The starting design is a 70-residue minibinder that lays its third strand along a loop of its target, signal peptidase I. All structures and outcomes described here are a model's predictions, plausible but untested by experiment.

The target sequence: MKNVYTGKAGPDAATDHGWLLGHFKPEDDLRHSAEVEIKWGVHRRGDRRAEWTTDDKRTALLVLISGRFVLEFPDGDVELAEQGDYVLWHQVDHSWRAEEESTVMTVRWPSVPGHKIVTPDGPEPAPRSPDPR

The starting binder: MLTAREVRRYAREFRRLGVRVRVRRADGALYLDAEVPEEEDPTEEVIIVRMRSVRSVRRVLAMLRRLQAQ

The two are predicted to dock like this:
Amino acid sequence: MKNVYTGKAGPDAATDHGWLLGHFKPEDDLRHSAEVEIKWGVHRRGDRRAEWTTDDKRTALLVLISGRFVLEFPDGDVELAEQGDYVLWHQVDHSWRAEEESTVMTVRWPSVPGHKIVTPDGPEPAPRSPDPR
Amino acid sequence: MLTAREVRRYAREFRRLGVRVRVRRADGALYLDAEVPEEEDPTEEVIIVRMRSVRSVRRVLAMLRRLQAQ
């Protein structure tokens, strides 16, 4: 089909470190985009990122395809446990862990070249909130 | 928390390993930002590893030394 791409997310992602669409595809590929990038993440039970993503200027949406997956934020965790559960965040330090074998789809925008920043120290401590008075 | 003396010392250690590093100051704290090769994301040649403690600096240095020994 002209101007139509069809694929299988598992096999396609496996050949490109999880990436399905974004600025890093060849310019003449229908999957090239500067506006959005999409990653297909397949995780084993107990997989986690030890580092935290910090100072990220993008917006991200993560959708659970299958399994049980947790987004870690400074102010609390968000557990995704049913197909279609999702979390949206913007400019928030985060990390993740898979409580079960999980598949997730991450959509981030914009899709532009840049340095990713992570920290092994975890998120910055939140300012201490005074008791109400 | 990193002191200015620690930042200068550890920055030299990263540079001895051929790792580009910058000092960042924000909110009264000092950080070291090291450019480390990205292994999992082919869209980035490097990632920035931001460190604010001696513990994290020593862990990252140890990891980098192990990679160079291979």

The binder's Ile48 and Arg50 pair backbone to backbone with the target's Lys116 and Val118. The binder loop before this strand meets the target's His17, Trp19 and Phe24, while the residues after it gather around the target's Asp121. Each variant makes its swaps in the parent, meaning the best binder so far.

What happens on changing arginine 50 to tryptophan and serine 56 to leucine? Arg50 forms a salt bridge with the target's Asp55 and rests on its Ile117, while Ser56, in the second helix, touches the target's Pro120 and hydrogen-bonds to its Asp121. The variant comes out far behind in the prediction, with no reliable placement on the target. Losing polar partners for both aspartates may be the cause, though the swaps cannot be judged separately.

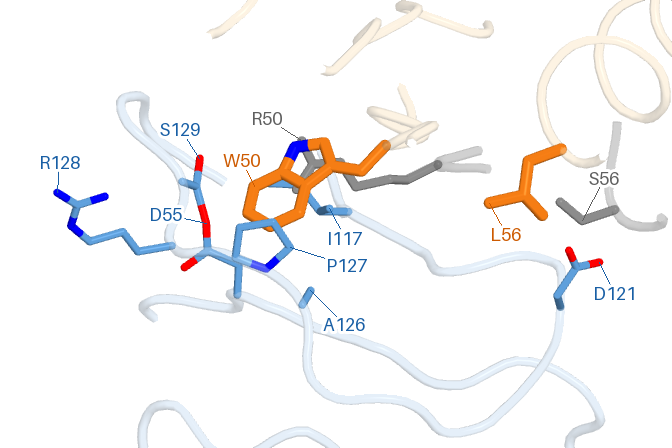
Arginine 50 to tryptophan and serine 56 to leucine, with old side chains gray, new ones orange, and target residues including Asp55, Ile117 and Asp121 blue. In every panel, a dashed line is a polar contact in that particular model; the text goes by what most predictions agree on, which may be fewer bonds.

What about arginine 50 to proline alone? Besides its side-chain contacts, Arg50 bonds through its backbone to the target's Val118 and Thr119. This swap is predicted to destabilize the complex greatly, leaving the binder's position uncertain. Proline has neither a charge nor a backbone amide hydrogen, so it probably undermines both the salt bridge and the strand pairing.

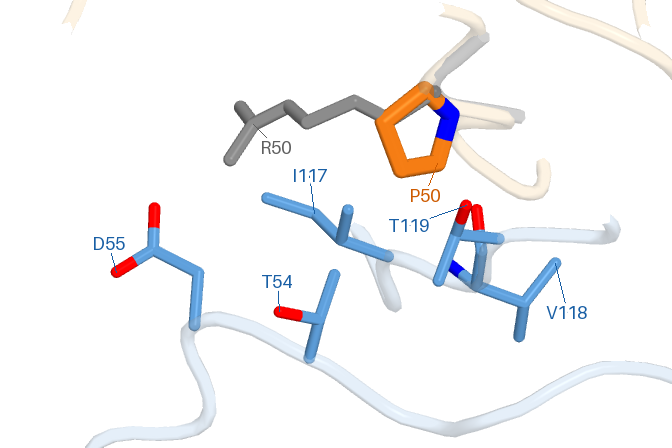
Arginine 50 to proline, overlaid on the parent's pose beside the target's Asp55, Val118 and Thr119.

How does isoleucine 48 to histidine fare? Ile48 lies against the target's His115 and Ile117. In the prediction the variant falls far behind, and no trustworthy arrangement emerges. A polar ring likely fits poorly where a branched hydrocarbon sat.

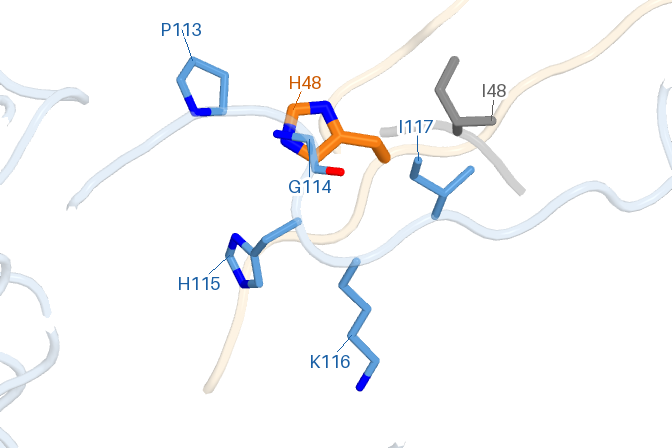
Isoleucine 48 to histidine, with the target's His115, Lys116 and Ile117.

What does glutamate 38 to arginine do? Glu38 sits in a binder loop and has no lasting contact with the target. The swap is predicted to stabilize the complex, so this variant becomes the parent. Arg38 forms a salt bridge with the target's Glu51, suggesting that the charge reversal turns a possible repulsion into an attraction. Nearby, the binder's Asp41 gains a salt bridge with the target's Lys39, and the binder's Glu44 settles against the target's Lys116.

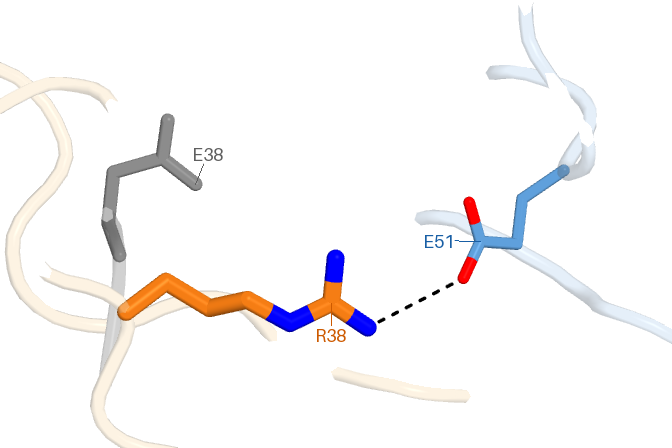
Glutamate 38 to arginine, with the target's Glu51.

What comes of pairing alanine 26 to arginine with glutamate 45 to aspartate? Neither Ala26, in the first strand, nor Glu45, in the loop, steadily touches the target. The pair comes out ahead in the prediction, and both swaps are carried forward. Arg26 makes a salt bridge with the target's Asp55, while Asp45 finds no regular partner. The binder's Tyr31 and Glu44 let go of the target's Glu124 and Lys116, respectively. The new bridge is a plausible explanation, but neither swap is tested alone.

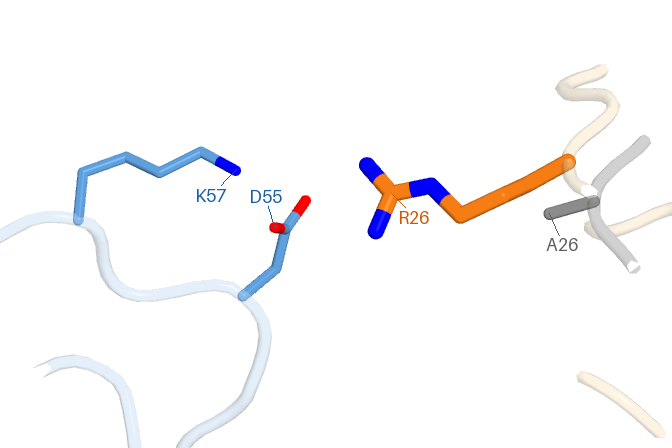
Alanine 26 to arginine, with the target's Asp55 and Lys57.

Where do threonine 43 to phenylalanine and serine 53 to proline lead? Both are loop positions, with Thr43 touching the target's Phe24 and Ser53 hydrogen-bonding to the target's Asp121. Together they are predicted to destabilize the complex severely. Phe43 reaches the target's Asp16, Trp19 and Phe24, and the binder's Val46 meets the target's His115, but Pro53 merely leans on Asp121. The lost hydrogen bond, a stiffened loop or crowding by the ring could each outweigh the added contact.

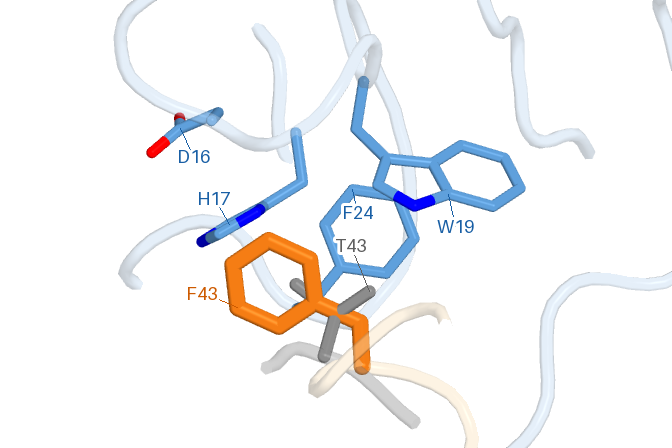
Threonine 43 to phenylalanine, with the target's Asp16, His17, Trp19 and Phe24.

Does glutamate 39 to aspartate make a difference? Glu39 is another loop residue without a steady target partner. The prediction puts the variant about level with the parent, which is kept. The backbone of Asp39 hydrogen-bonds to the target's His17, and the binder's Arg52 touches the target's Glu124, but these additions bring no evident benefit.

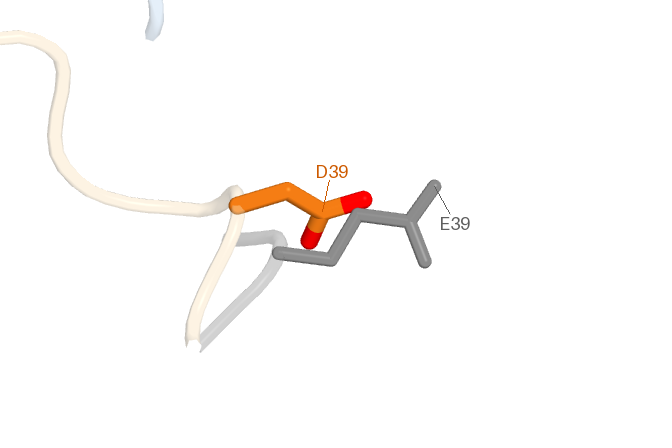
Glutamate 39 to aspartate, with no target residue near enough to show.

What is the effect of arginine 52 to tyrosine? Arg52, just past the third strand, rests on the target's Asp121, bonds to it through its own backbone, and hydrogen-bonds to the backbone of the target's Gly122. The variant comes out behind in the prediction. Tyr52 keeps the Asp121 contacts but loses the bond to Gly122. Elsewhere, the binder's Val46 meets the target's His115, and the binder's Asp41 loses its hydrogen bond to the target's Trp19. Arginine's charge and flexible reach probably suit this acidic stretch better.

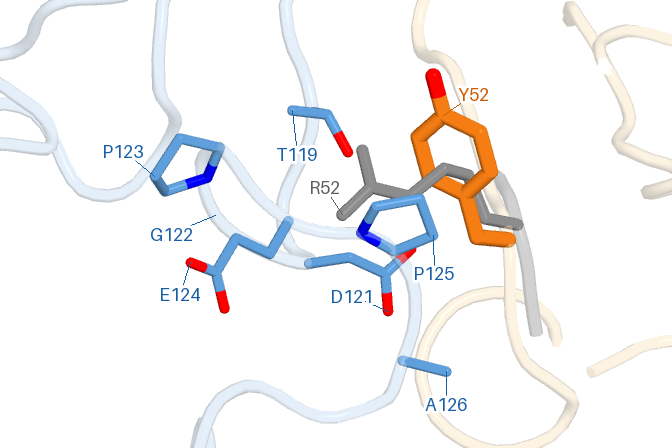
Arginine 52 to tyrosine, with the target's Asp121, Gly122 and Glu124.

And arginine 52 to methionine, starting from the same contacts with the target's Asp121 and Gly122? Here the prediction leaves the variant far behind. Met52 lies against the target's Thr119 and Asp121 and keeps the backbone bond to the latter, while the binder's Glu44 regains the target's Lys116. Like tyrosine, methionine gives up the charge and the Gly122 bond, a likely shared cost. The contacts do not explain why it fares worse.

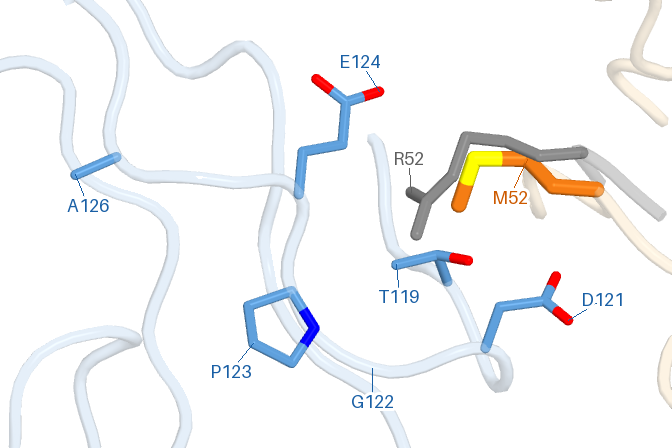
Arginine 52 to methionine, with the target's Thr119, Asp121 and Gly122.

How does the complex respond to arginine 50 to valine? Arg50 still rests on the target's Ile117 and now shares the target's Asp55 with the binder's Arg26. The swap is predicted to destabilize the complex sharply. Valine suits a strand and keeps the backbone bonds, but the salt bridge and Ile117 contact vanish. The binder's Arg26, Asp41 and Arg52 also lose their bonds to the target's Asp55, Trp19 and Gly122, respectively. Backbone pairing thus seems insufficient without the arginine side chain.

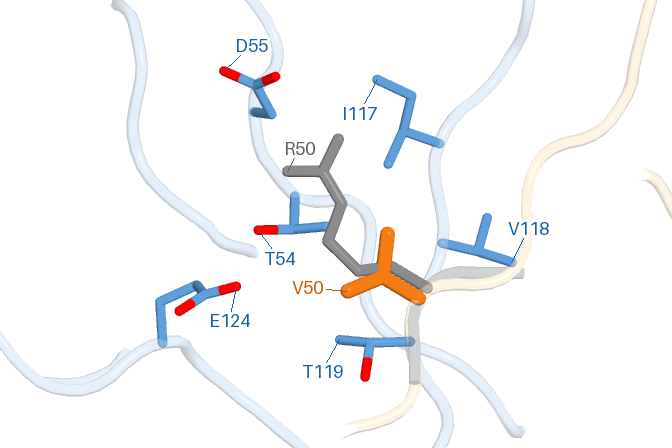
Arginine 50 to valine, with the target's Asp55, Ile117, Val118 and Thr119.

What follows from isoleucine 48 to alanine together with valine 49 to alanine? Ile48 covers the target's His115 and Ile117, and Val49 sits against the target's Pro120. This variant lands far behind in the prediction and cannot be placed with any certainty. Methyl groups are probably too small to supply the strand's hydrophobic packing, although each swap's share is unknown.

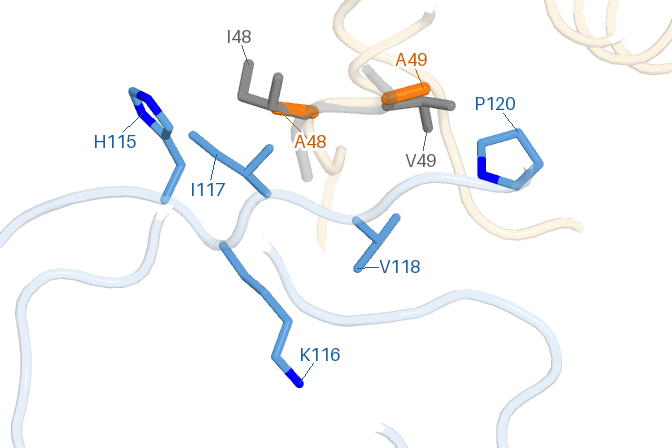
Isoleucine 48 to alanine and valine 49 to alanine, overlaid on the parent's pose beside the target's His115, Ile117 and Pro120.

What of aspartate 41 to asparagine with serine 53 to asparagine? Asp41 has a hydrogen bond to the target's Trp19 and a salt bridge with its Lys39, while Ser53 bonds to the target's Asp121. The pair comes out behind in the prediction. Asn53 preserves its bond, but Asn41 holds nothing steadily, even as the binder's Glu39 and Pro42 pick up the target's His17 and Trp19, respectively. The missing negative charge is the likelier cause, though it is not isolated.

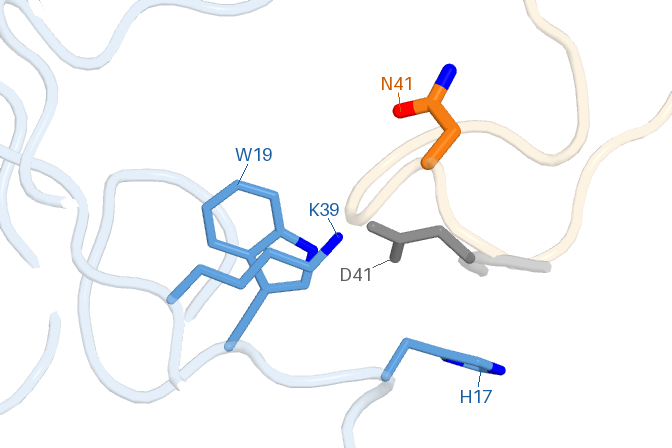
Aspartate 41 to asparagine, with the target's His17, Trp19 and Lys39.

How does proline 42 to aspartate turn out? Pro42, in the same loop, leans on the target's His17. The swap is predicted to stabilize the complex and joins the parent. Asp42 lies against the target's Lys116 instead. The binder's Val46 and Arg52 gain contact with the target's His115 and Glu124, respectively, while the binder's Asp41 gives up a hydrogen bond to the target's Trp19. Removing proline may let the loop resettle, with a negative charge near the lysine.

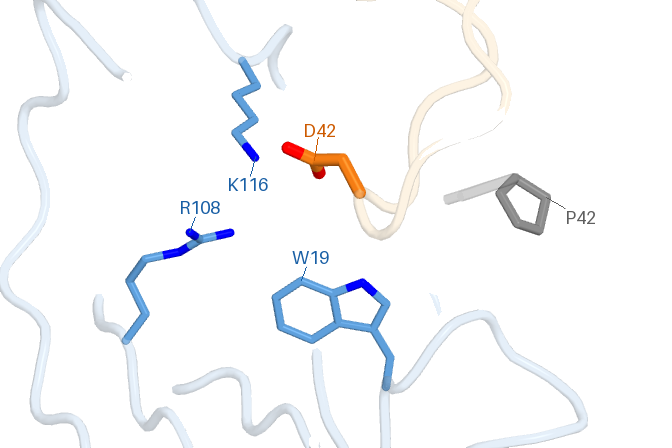
Proline 42 to aspartate, with the old binder overlaid on the new pose beside the target's Trp19, Arg108 and Lys116.

What does isoleucine 48 to valine bring? Ile48 still nestles against the target's His115 and Ile117. Predicted stability is essentially unchanged, and the parent stays. Val48 keeps both contacts and the backbone pairing, so a slightly smaller branched hydrocarbon appears sufficient.

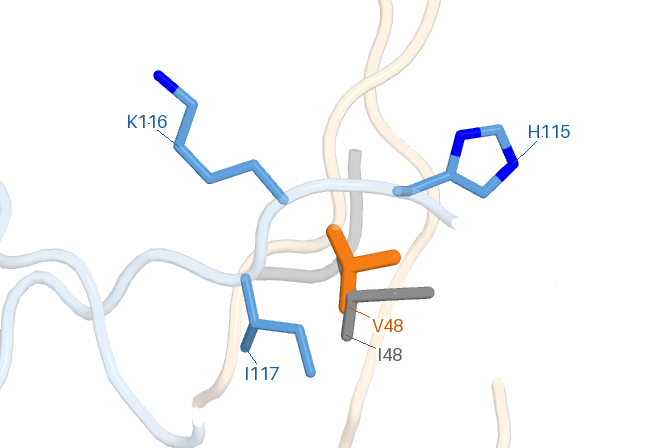
Isoleucine 48 to valine, with the target's His115, Lys116 and Ile117.

Does methionine 51 to asparagine matter? Met51, in the third strand, only grazes the target's Asp121. The variant comes out far behind in the prediction. Asn51 just brushes the target's Pro120 and Asp121, so the contacts do not account for the drop. Methionine may instead support the binder's own fold.

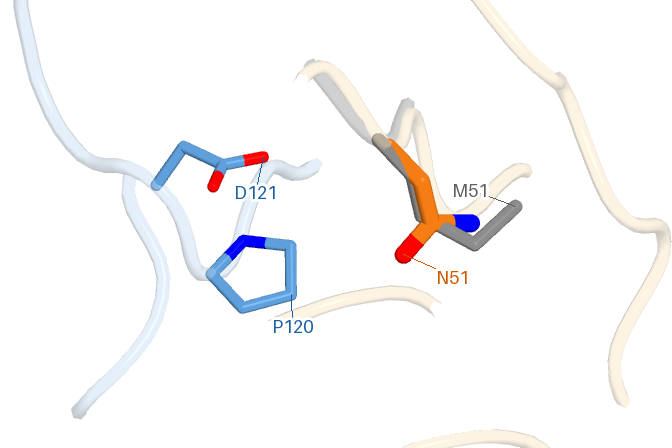
Methionine 51 to asparagine, with the target's Pro120 and Asp121.

What results from glutamate 44 to aspartate? In this parent, the loop residue Glu44 rests on the target's Gly114 and His115. The prediction is roughly a tie, and the swap is not kept. The shorter Asp44 scarcely reaches those residues, while the binder's Ile47 gains contact with the target's Lys116 and Val118, perhaps offsetting the loss.

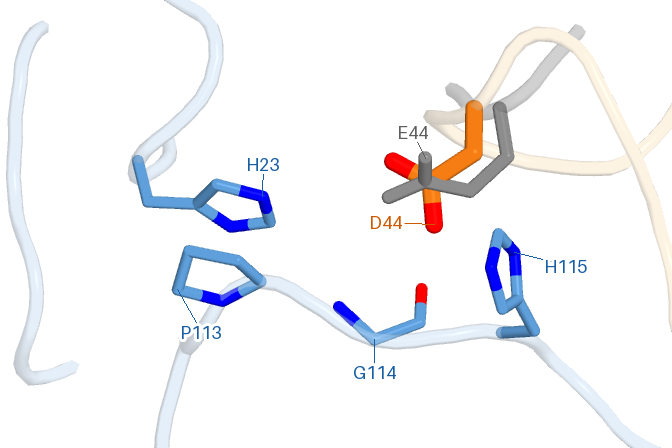
Glutamate 44 to aspartate, with the target's His23, Pro113, Gly114 and His115.

The best design overall carries alanine 26 to arginine, glutamate 38 to arginine, proline 42 to aspartate and glutamate 45 to aspartate. It comes out far ahead of the start in the prediction, with a confidently modelled interface.

Its sequence: MLTAREVRRYAREFRRLGVRVRVRRRDGALYLDAEVPREEDDTEDVIIVRMRSVRSVRRVLAMLRRLQAQ

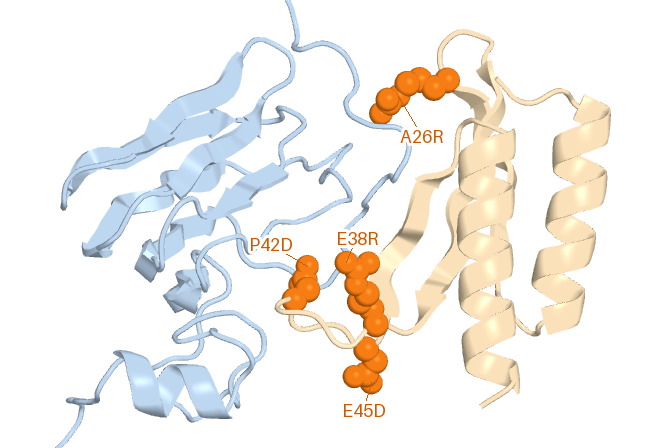
The whole final complex, with the target pale blue, the binder pale orange, and side chains that differ from the start as orange spheres.

Against this target, the predictions favor a binder strand paired with the target's Lys116 and Val118. Binder position 48 takes isoleucine or valine, valine at 49 covers the target's Pro120, and arginine at 50 reaches the target's Asp55 and Ile117. Methionine is best retained at 51, despite its slight contact.

Around that strand, the predictions favor matched charges. Arginines at binder positions 26, 38 and 52 face the target's acidic Asp55, Glu51 and Glu124, while the binder's Glu40, Asp41 and Asp42 face the target's basic Arg49, Lys39 and Lys116. Serines at 53 and 56 supply hydrogen bonds to the target's Asp121, and either acidic residue serves at 39 and 44. The predictions argue against replacing the binder's Arg50 or Arg52, putting histidine at 48, or shrinking 48 and 49 together to alanine. On the weaker evidence of paired swaps, they also discourage neutralizing 41, adding bulk at 43 or 56, and placing proline at 53.